# A Helical Minibinder at the Surface Loops of an Esterase

A phenylalanine on a glycine-rich loop marks the binding site on this esterase from Actinomycetes. Its small neighbors leave both the ring and the loop backbone within reach of an 83-residue minibinder.

Target sequence: MPASLDGDDLVFSHPDPSGVLSGIRLQQDVRIPGEQLEFTRADGGWVLRVPRPGVDRMEYSFELQHRDGGSEWVCDPGNPLRVGGAFGDKSVLELPEYSAPAWTTSDPPRGRRRETAVSSRGLAHDVPCVLWSAAGLGDADEAPLLVVHDGPEYDALAGLTHFLDAMVEARRLPPMRAALLSPVDRNETYSASTTYGRALALGLVPRLAAEVPTGAVLGMGASLGGLAMLQAQRAHPGVFAGLYLQSSSFFHRVLDEQESGFERFSRIAGFVDSVLRAGPAVDPVPVVMSCGVIEENVENNRLMTRALHAQGYDTRLVENRDVHTYTGWRDTFDPNLVDLVRRVLQGPSHAA

Starting binder: DLTLEQIFQQIFQRMIQMFRRGIYIHFEMRRYMRRLFRYNGFDRREQNRYMNEAQRMMDRIFSLFMRNPEFRREFLRLLRRLP

Co-folded model of the target and the binder:
Amino acid sequence: MPASLDGDDLVFSHPDPSGVLSGIRLQQDVRIPGEQLEFTRADGGWVLRVPRPGVDRMEYSFELQHRDGGSEWVCDPGNPLRVGGAFGDKSVLELPEYSAPAWTTSDPPRGRRRETAVSSRGLAHDVPCVLWSAAGLGDADEAPLLVVHDGPEYDALAGLTHFLDAMVEARRLPPMRAALLSPVDRNETYSASTTYGRALALGLVPRLAAEVPTGAVLGMGASLGGLAMLQAQRAHPGVFAGLYLQSSSFFHRVLDEQESGFERFSRIAGFVDSVLRAGPAVDPVPVVMSCGVIEENVENNRLMTRALHAQGYDTRLVENRDVHTYTGWRDTFDPNLVDLVRRVLQGPSHAA
Amino acid sequence: DLTLEQIFQQIFQRMIQMFRRGIYIHFEMRRYMRRLFRYNGFDRREQNRYMNEAQRMMDRIFSLFMRNPEFRREFLRLLRRLP
């Protein structure tokens, strides 16, 4: 029987006609309590019923426990929907309220891609970068530049350049470029590192702007990558004209004690506190934030959004019924990333 | 319950899966590691310590994987010989 919603409950099942399994556990990230994840035996297989979490889409897999030892993670054989994850595909349950964005099935002309590496003083190693340029954009044409932390993952798992290609073809965005950055020592550099923030703002961005004709520069990132973009913008006025920050790791000493074991927690919390206590911003820019409604980060993102707004930033927080996933982030792009780019290109006269 | 050595072996196998796909999803790896340690009886302090050690190692290896095409090619060649 396929995974389904039955009243207010999710129902999962897995066949075991030969009786080879000693148990099944649901693997998920929608905050279902651990004590509710064990399947129970039923005639011919295994079943699990759990209350529906507060989302419209859920990624999952089954951990099969074999009687002769060992375990394996598998997709749900009764459900054909898949999404890419770190260790292979995961199953997806789409609930009745969910609809994938229309652009995800489009086939626009594709931009060009070039692999490069960008150096900066203060970093031990060059930063790998894939430079995407919109279809039809000439090498001498000045265009906006979107600088993306975890860029290859944003592209592969959220379809970022597919989205940009679709919006340019639809004339909802002007031709533009994206610099898809790969992190070097991610936990160190994306965790509110002032060394990385300086290297990004005063090294990497200017070198990219020297390599291609660049207009306005926007910063984009998720989780620690979003935190790192805000740190760079705060410390280096005039570099980023706008920010798109998703499920950012704005760890707060009171709200986020569950993160206190992370090696860089104190540095992050110190930066976050400094922003929350600050007066009017030196360089307020348009900022779009997003966060899933049941994410651990939702409260710290709400707090940060209010603080930035009070400091003069033109901010908006989009809360969607998903969690800390690339698909959940993808689902916010239309219209929110379009609106951000347009707002940046209109300039300060449109500020609220 | 798995031993610490067996847990690190499973973490290494997951790192291999991730690298074969050319994808490094930091938060999925941390979620996997937290569950693996917790299910096998490690307390919160031990979980945090070992997760931080493993993550530092994986971050450095992935950074080299992404920066060095020859290393990446040789690493993938060796991975094709593993299960």

The binder's first two helices gather around that residue, the target's Phe87, while its third helix runs past the target's Glu263, Asn187 and His125. All structures and binding outcomes described here come from computation, not from measurement. Mutations are always in the binder, and each mutant is compared with the parent sequence, the best design up to that point.

## The rim and the connecting loop

Arg21Trp with Arg67Asn gives a large predicted loss, and no reliable complex is modelled. In the parent sequence, Arg21 hydrogen-bonds to the backbone of the target's Gly85, and Arg67 to the target's His125. Neither replacement has arginine's flexible reach or charge, so either could be responsible.

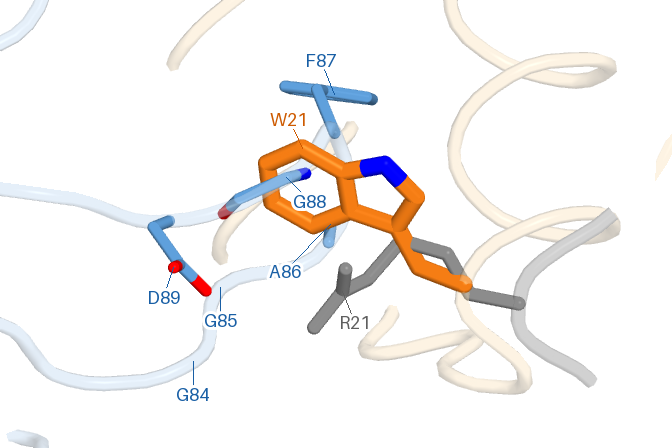
Arg21Trp is overlaid on the parent pose near target Gly85, Phe87 and Gly88, with the old side chain gray, the new one orange and target residues blue. Here and below, any dashes link polar atoms that lie close in one sampled model; the text counts only contacts that most of the models share.

Ile23Leu with Arg44Gln is predicted to improve binding. In the loop between the binder's first two helices, Ile23 touches the target's Leu157, whereas Leu23 also reaches its Glu153 and Ala156. Gln44, in the third helix, gives up a hydrogen bond to the backbone of target Gln258. Leucine branches farther from the backbone, and its broader packing may outweigh that lost bond. This mutant becomes the parent sequence.

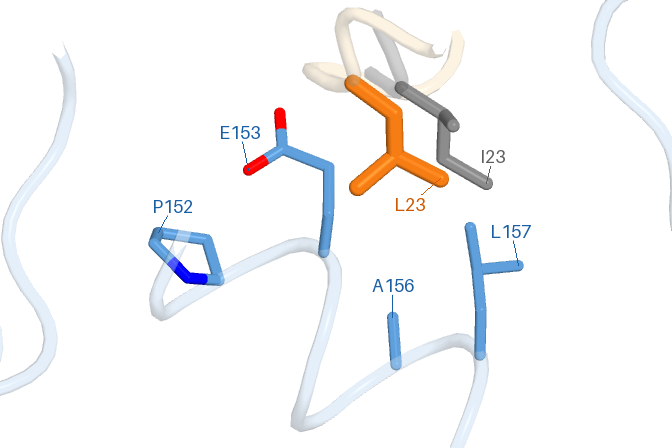
Ile23Leu is shown with target Pro152, Glu153, Ala156 and Leu157.

## The second helix and its neighbors

With Arg21Glu, His26Asn, Tyr39Val and Asp59Val, predicted affinity falls steeply. The parent's His26 hydrogen-bonds to target Arg186 and Asn187, and its Asp59 to the backbone of that asparagine. Binder Arg21 and Tyr39 bond to target Gly85 and Arg25, respectively. Several polar anchors change at once, and the mutant cannot be placed with confidence.

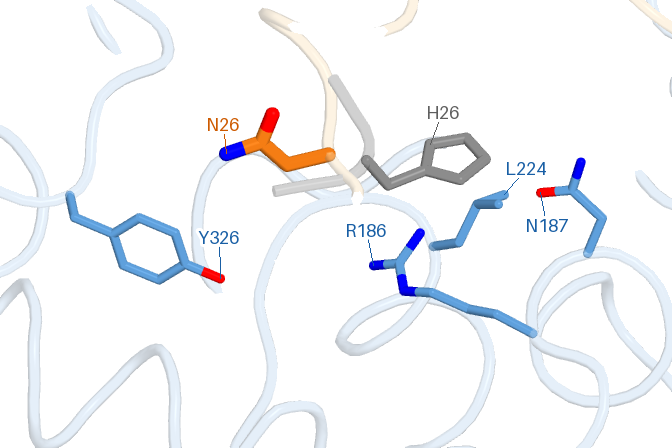
His26Asn is overlaid on the parent pose beside target Arg186 and Asn187.

Ile25Val with Tyr39Arg brings a large predicted loss and leaves the binding geometry uncertain. Binder Ile25 lies against target Ala86 and Leu157, and valine is one carbon smaller. Binder Tyr39 rests on and bonds to target Arg25, where arginine would introduce a like charge. Thinner packing and repulsion are plausible costs in this sequence context.

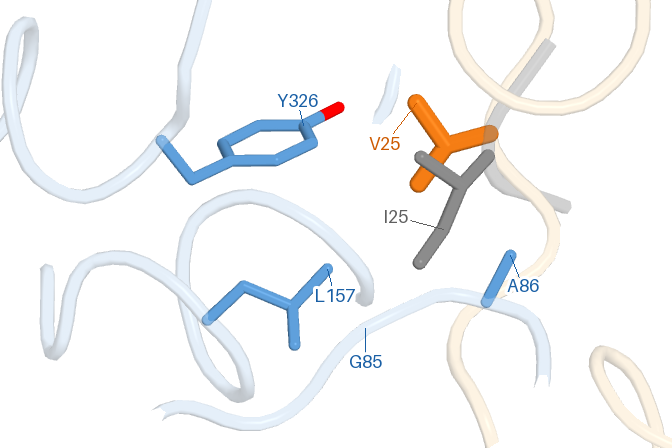
Ile25Val is overlaid on the parent pose among target Gly85, Ala86, Leu157 and Tyr326.

Tyr24His, Phe27Leu, Met29Phe and Asn52Ser are together predicted to impair binding severely, with no dependable pose. Binder Phe27 nestles among target His324, Tyr326 and Trp329, rings that leucine may fit less well. Binder Met29 touches target Phe87, and binder Asn52 bonds to the target backbone at Gly261 and Glu263, perhaps beyond serine's reach. Binder Tyr24 bonds to target Glu153 through its own backbone, which histidine could also do.

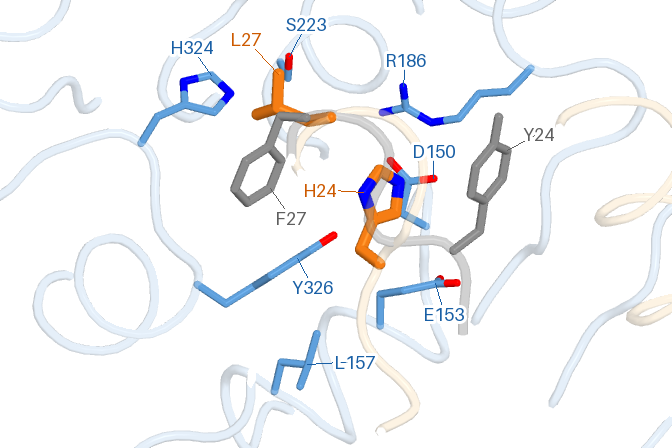
Phe27Leu and Tyr24His are overlaid on the parent pose near target Glu153, His324 and Tyr326.

Predicted affinity falls sharply for Ile25Val with Asp59Asn, and the binder finds no settled position. Asparagine would relieve the like-charge pairing of binder Asp59 with target Asp185, but also remove any attraction to target Arg186. Its effect cannot be separated from that of shortening binder Ile25.

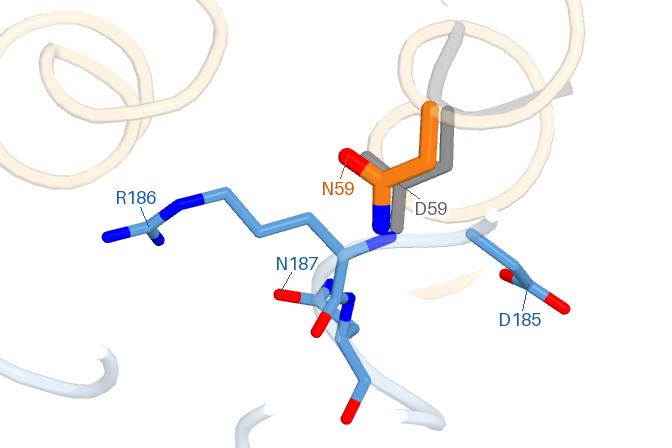
Asp59Asn is overlaid on the parent pose beside target Asp185, Arg186 and Asn187.

Phe27Tyr, Met29Ser, Arg30Met and Tyr39Gly produce a large predicted loss, without a trustworthy complex. Tyrosine adds a hydroxyl that the target's aromatic cluster may not accommodate. Serine offers little surface to target Phe87, and glycine leaves no side chain for target Arg25 while tending to loosen helices. Binder Arg30 only grazes target Phe262 in the parent sequence.

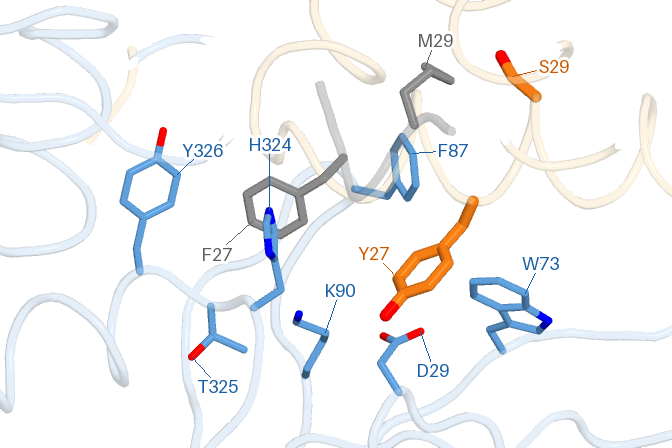
Phe27Tyr and Met29Ser are overlaid on the parent pose near target Phe87, His324 and Tyr326.

For Arg14Trp, Phe27Leu, Met29Phe and Asn52Trp, predicted affinity drops far below the parent's. Binder Arg14 and Met29 both lean on target Phe87, so larger rings could crowd it. The mutant also gives up the Phe27 ring and the hydrogen-bonding amide of Asn52. With its placement unresolved, these explanations remain inferences.

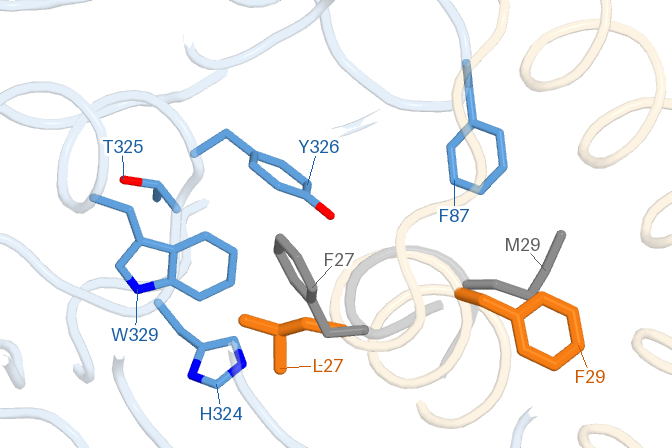
Phe27Leu and Met29Phe are overlaid on the parent pose near target Phe87, Tyr326 and Trp329.

Tyr39Arg with Gln55Glu is predicted to impair binding greatly. The binder shifts, and its Arg39 finds no lasting partner to replace tyrosine's contact with target Arg25. Nearby, binder Arg35 lets go of target Gln27 and Trp73. Binder position 55 merely brushes target Asn187 before and target Phe262 afterward. The cost may lie in loosening the second helix's hold, although either mutation could cause the shift.

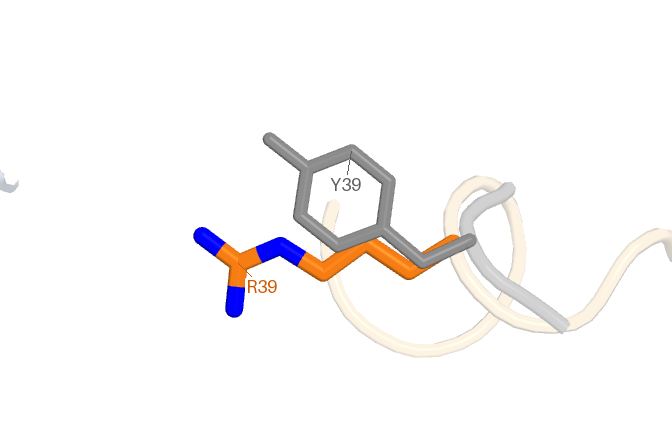
Tyr39Arg is shown with the parent binder laid onto the new pose and no target residue near enough to draw.

## The third helix and the phenylalanine loop

A large predicted loss follows Leu23Val, Ile25Val, His26Ala and Asp59Gln, and no clear pose emerges. The valines trim the binder's surface against target Leu157. Alanine cannot make histidine's hydrogen bonds to target Arg186 and Asn187, and glutamine puts a longer, neutral side chain against the same residues. Both patches probably suffer.

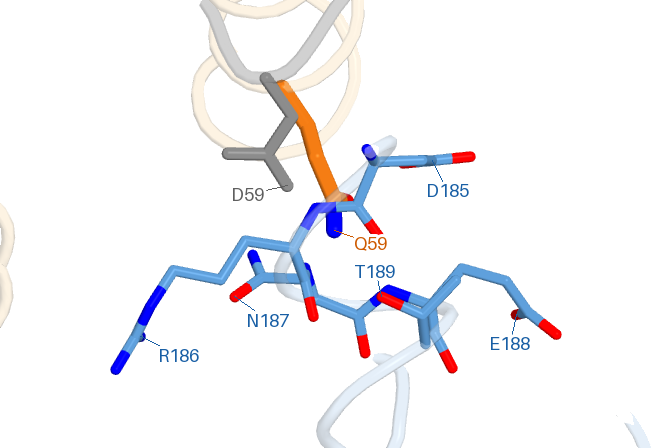
Asp59Gln is overlaid on the parent pose beside target Asp185, Arg186 and Asn187.

Phe27Ser, Asp59Gln, Ser63Tyr and Arg67Leu lower predicted affinity drastically, leaving the pose in doubt. Serine withdraws the ring that meets target Tyr326 and Trp329. Along the binder's third helix, positions 59 and 67 lose their charges, and tyrosine may be too bulky where Ser63 skims target Val184 and Asp185.

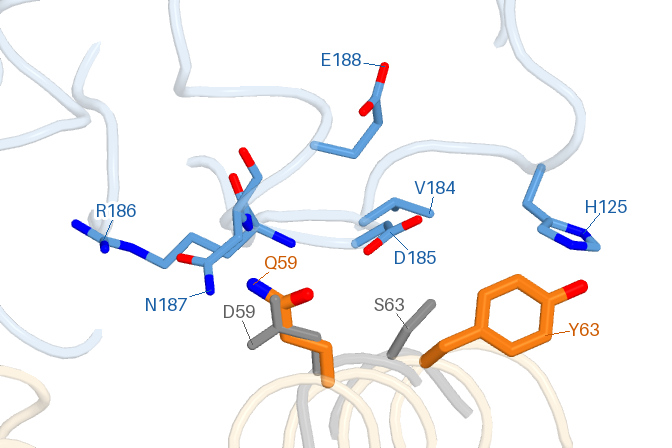
Asp59Gln and Ser63Tyr are overlaid on the parent pose near target Val184, Asp185 and Asn187.

Arg21Ser, Glu28Leu, Gln55Leu and Asp59Asn give a heavy predicted loss and no convincing complex. Binder Glu28 lies near the like-charged target Glu59, but it bonds to the backbone of target Ala86 and forms a salt bridge with target Lys90. Leucine can do neither. Shortening binder Arg21 probably removes another bond to the same loop, while the effects at positions 55 and 59 cannot be separated out.

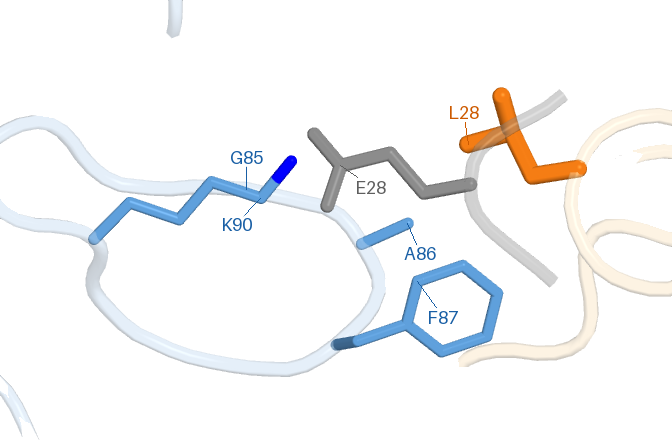
Glu28Leu is shown with target Gly85, Ala86, Phe87 and Lys90.

Asp59His, Ser63Asp, Met66Phe and Arg72Ala are predicted to weaken binding substantially, and the modelled placement is unreliable. Histidine may fit poorly against target Arg186 and Asn187, while the new aspartate could repel target Asp185. A rigid ring replaces the flexible methionine on target Pro128. Binder Arg72, in the fourth helix, has no persistent target contact to lose.

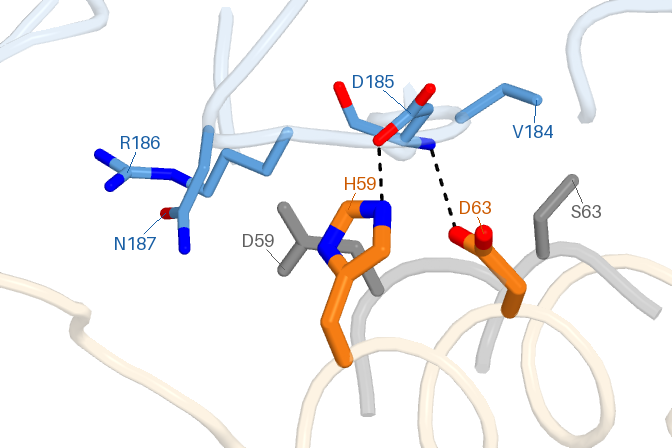
Asp59His and Ser63Asp are shown with target Val184, Asp185, Arg186 and Asn187.

Met29Tyr with Arg56Gln gives a predicted loss, though a less severe one. Binder Tyr29 keeps methionine's contact with target Phe87, but Gln56 hardly reaches target Glu263, with which arginine forms a salt bridge. Binder Arg35 also trades target Gln27 and Trp73 for Gln28 and Asp29. The missing bridge to Glu263 is a likely contributor.

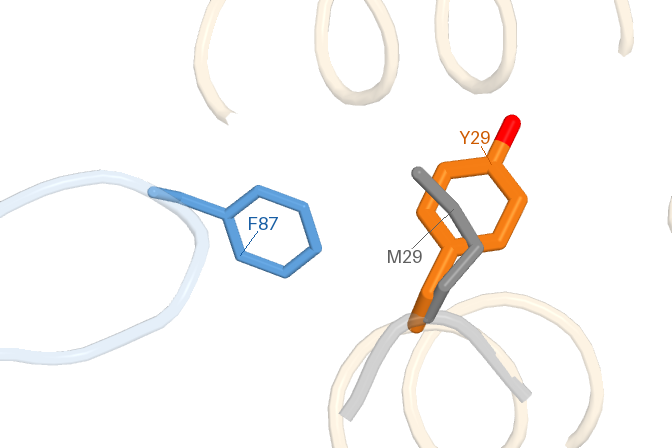
Met29Tyr is shown against target Phe87.

With Arg14Gln, Gln17Phe, Glu28Lys and Gln55Asn, predicted affinity falls a long way and no firm pose remains. Lysine reverses the binder charge that pairs with target Lys90, probably outweighing any attraction to target Glu59. Replacing binder Arg14 may also thin the packing on target Trp73 and Phe87. Binder Gln17 and Gln55 make only glancing contacts in the parent sequence.

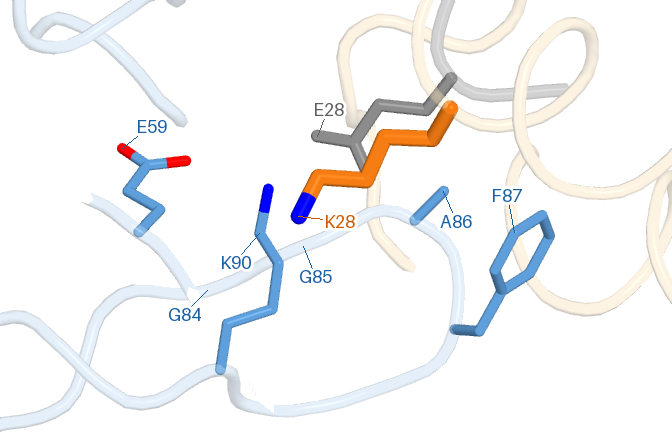
Glu28Lys is overlaid on the parent pose near target Glu59, Ala86 and Lys90.

## The helix ends

Ile25Val, Tyr39Arg, Gln44Arg and Met66Arg yield a predicted gain. Binder Arg66 keeps methionine's contact with target Pro128, adds packing on target Pro152 and Ser182, hydrogen-bonds to that serine and forms a salt bridge with target Glu153. Binder Arg44 regains the backbone of target Gln258. Binder Arg39 pairs with target Glu63 despite the nearby positive charge of target Arg25, while binder Val25 keeps target Ala86 but loses Leu157.

Ile25Val and Tyr39Arg as a pair give a large predicted loss in the same parent, so adding the arginines at 44 and 66 reverses the outcome. Arg66 has the richer contacts, but no mutant isolates its share. All four mutations pass into the parent sequence.

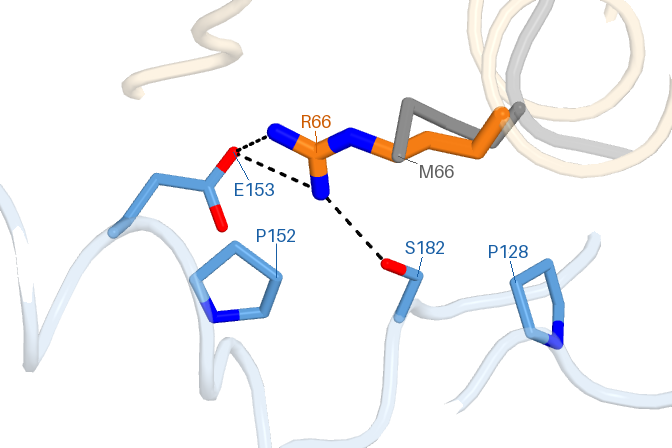
Met66Arg is shown with target Pro128, Pro152, Glu153 and Ser182.

Arg14Tyr, Arg44Ile, Asn48Glu and Arg67Asp are predicted to impair binding severely, and the complex is no longer well defined. Isoleucine's side chain cannot bond to target Gln258, and aspartate probably falls short of target His125 and Pro128. The binder's packing on target Trp73, Phe87 and Gly261 may also change. Its marked shift toward negative charge could be a further cost on this acid-rich surface.

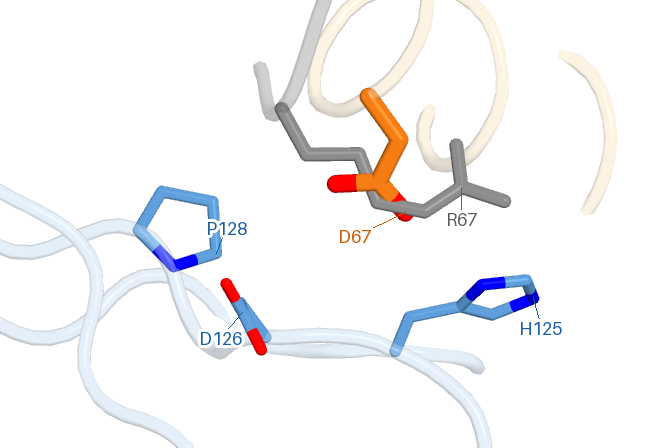
Arg67Asp is overlaid on the parent pose beside target His125, Asp126 and Pro128.

## The whole interface

The design with the best predicted binding differs from the start by Ile23Leu, Ile25Val, Tyr39Arg and Met66Arg, with arginine restored at position 44.

Final binder: DLTLEQIFQQIFQRMIQMFRRGLYVHFEMRRYMRRLFRRNGFDRREQNRYMNEAQRMMDRIFSLFRRNPEFRREFLRLLRRLP

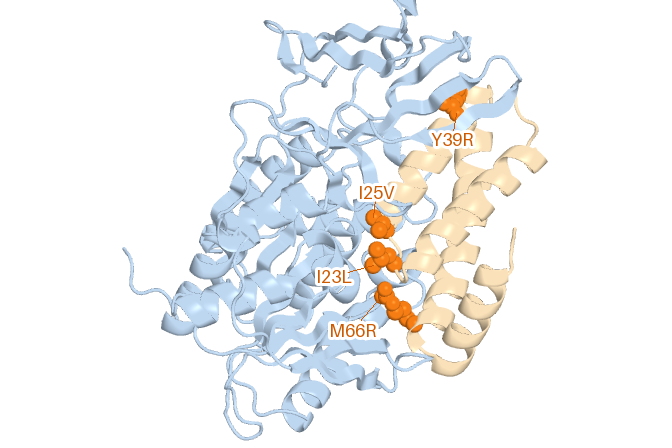
The final complex is shown with the target pale blue, the binder pale orange and side chains that differ from the start as orange spheres.

The predictions favor keeping the center of the interface intact. That means binder Phe27 against target His324, Tyr326 and Trp329, binder His26 and Asp59 at target Arg186 and Asn187, and an acidic binder Glu28 between target Ala86 and Lys90. Binder Arg14, Met18, Met29 and Tyr32 wrap target Phe87 in long or aromatic side chains. These preferences rest on modelled contacts and combined mutations, so none is established individually.

Around that center, the predictions favor leucine at binder position 23 and arginines with defined partners. Binder Arg31 and Arg35 pair with target Asp29, Arg56 with target Glu263, and Arg66 with target Glu153, while binder Arg21, Arg44 and Arg67 supply hydrogen bonds. Binder Val25 and Arg39 appear in a predicted gain only alongside Arg44 and Arg66. The predictions disfavor combinations that replace the central phenylalanine, neutralize the acids at 28 or 59, or strip hydrogen-bonding side chains without providing new contacts.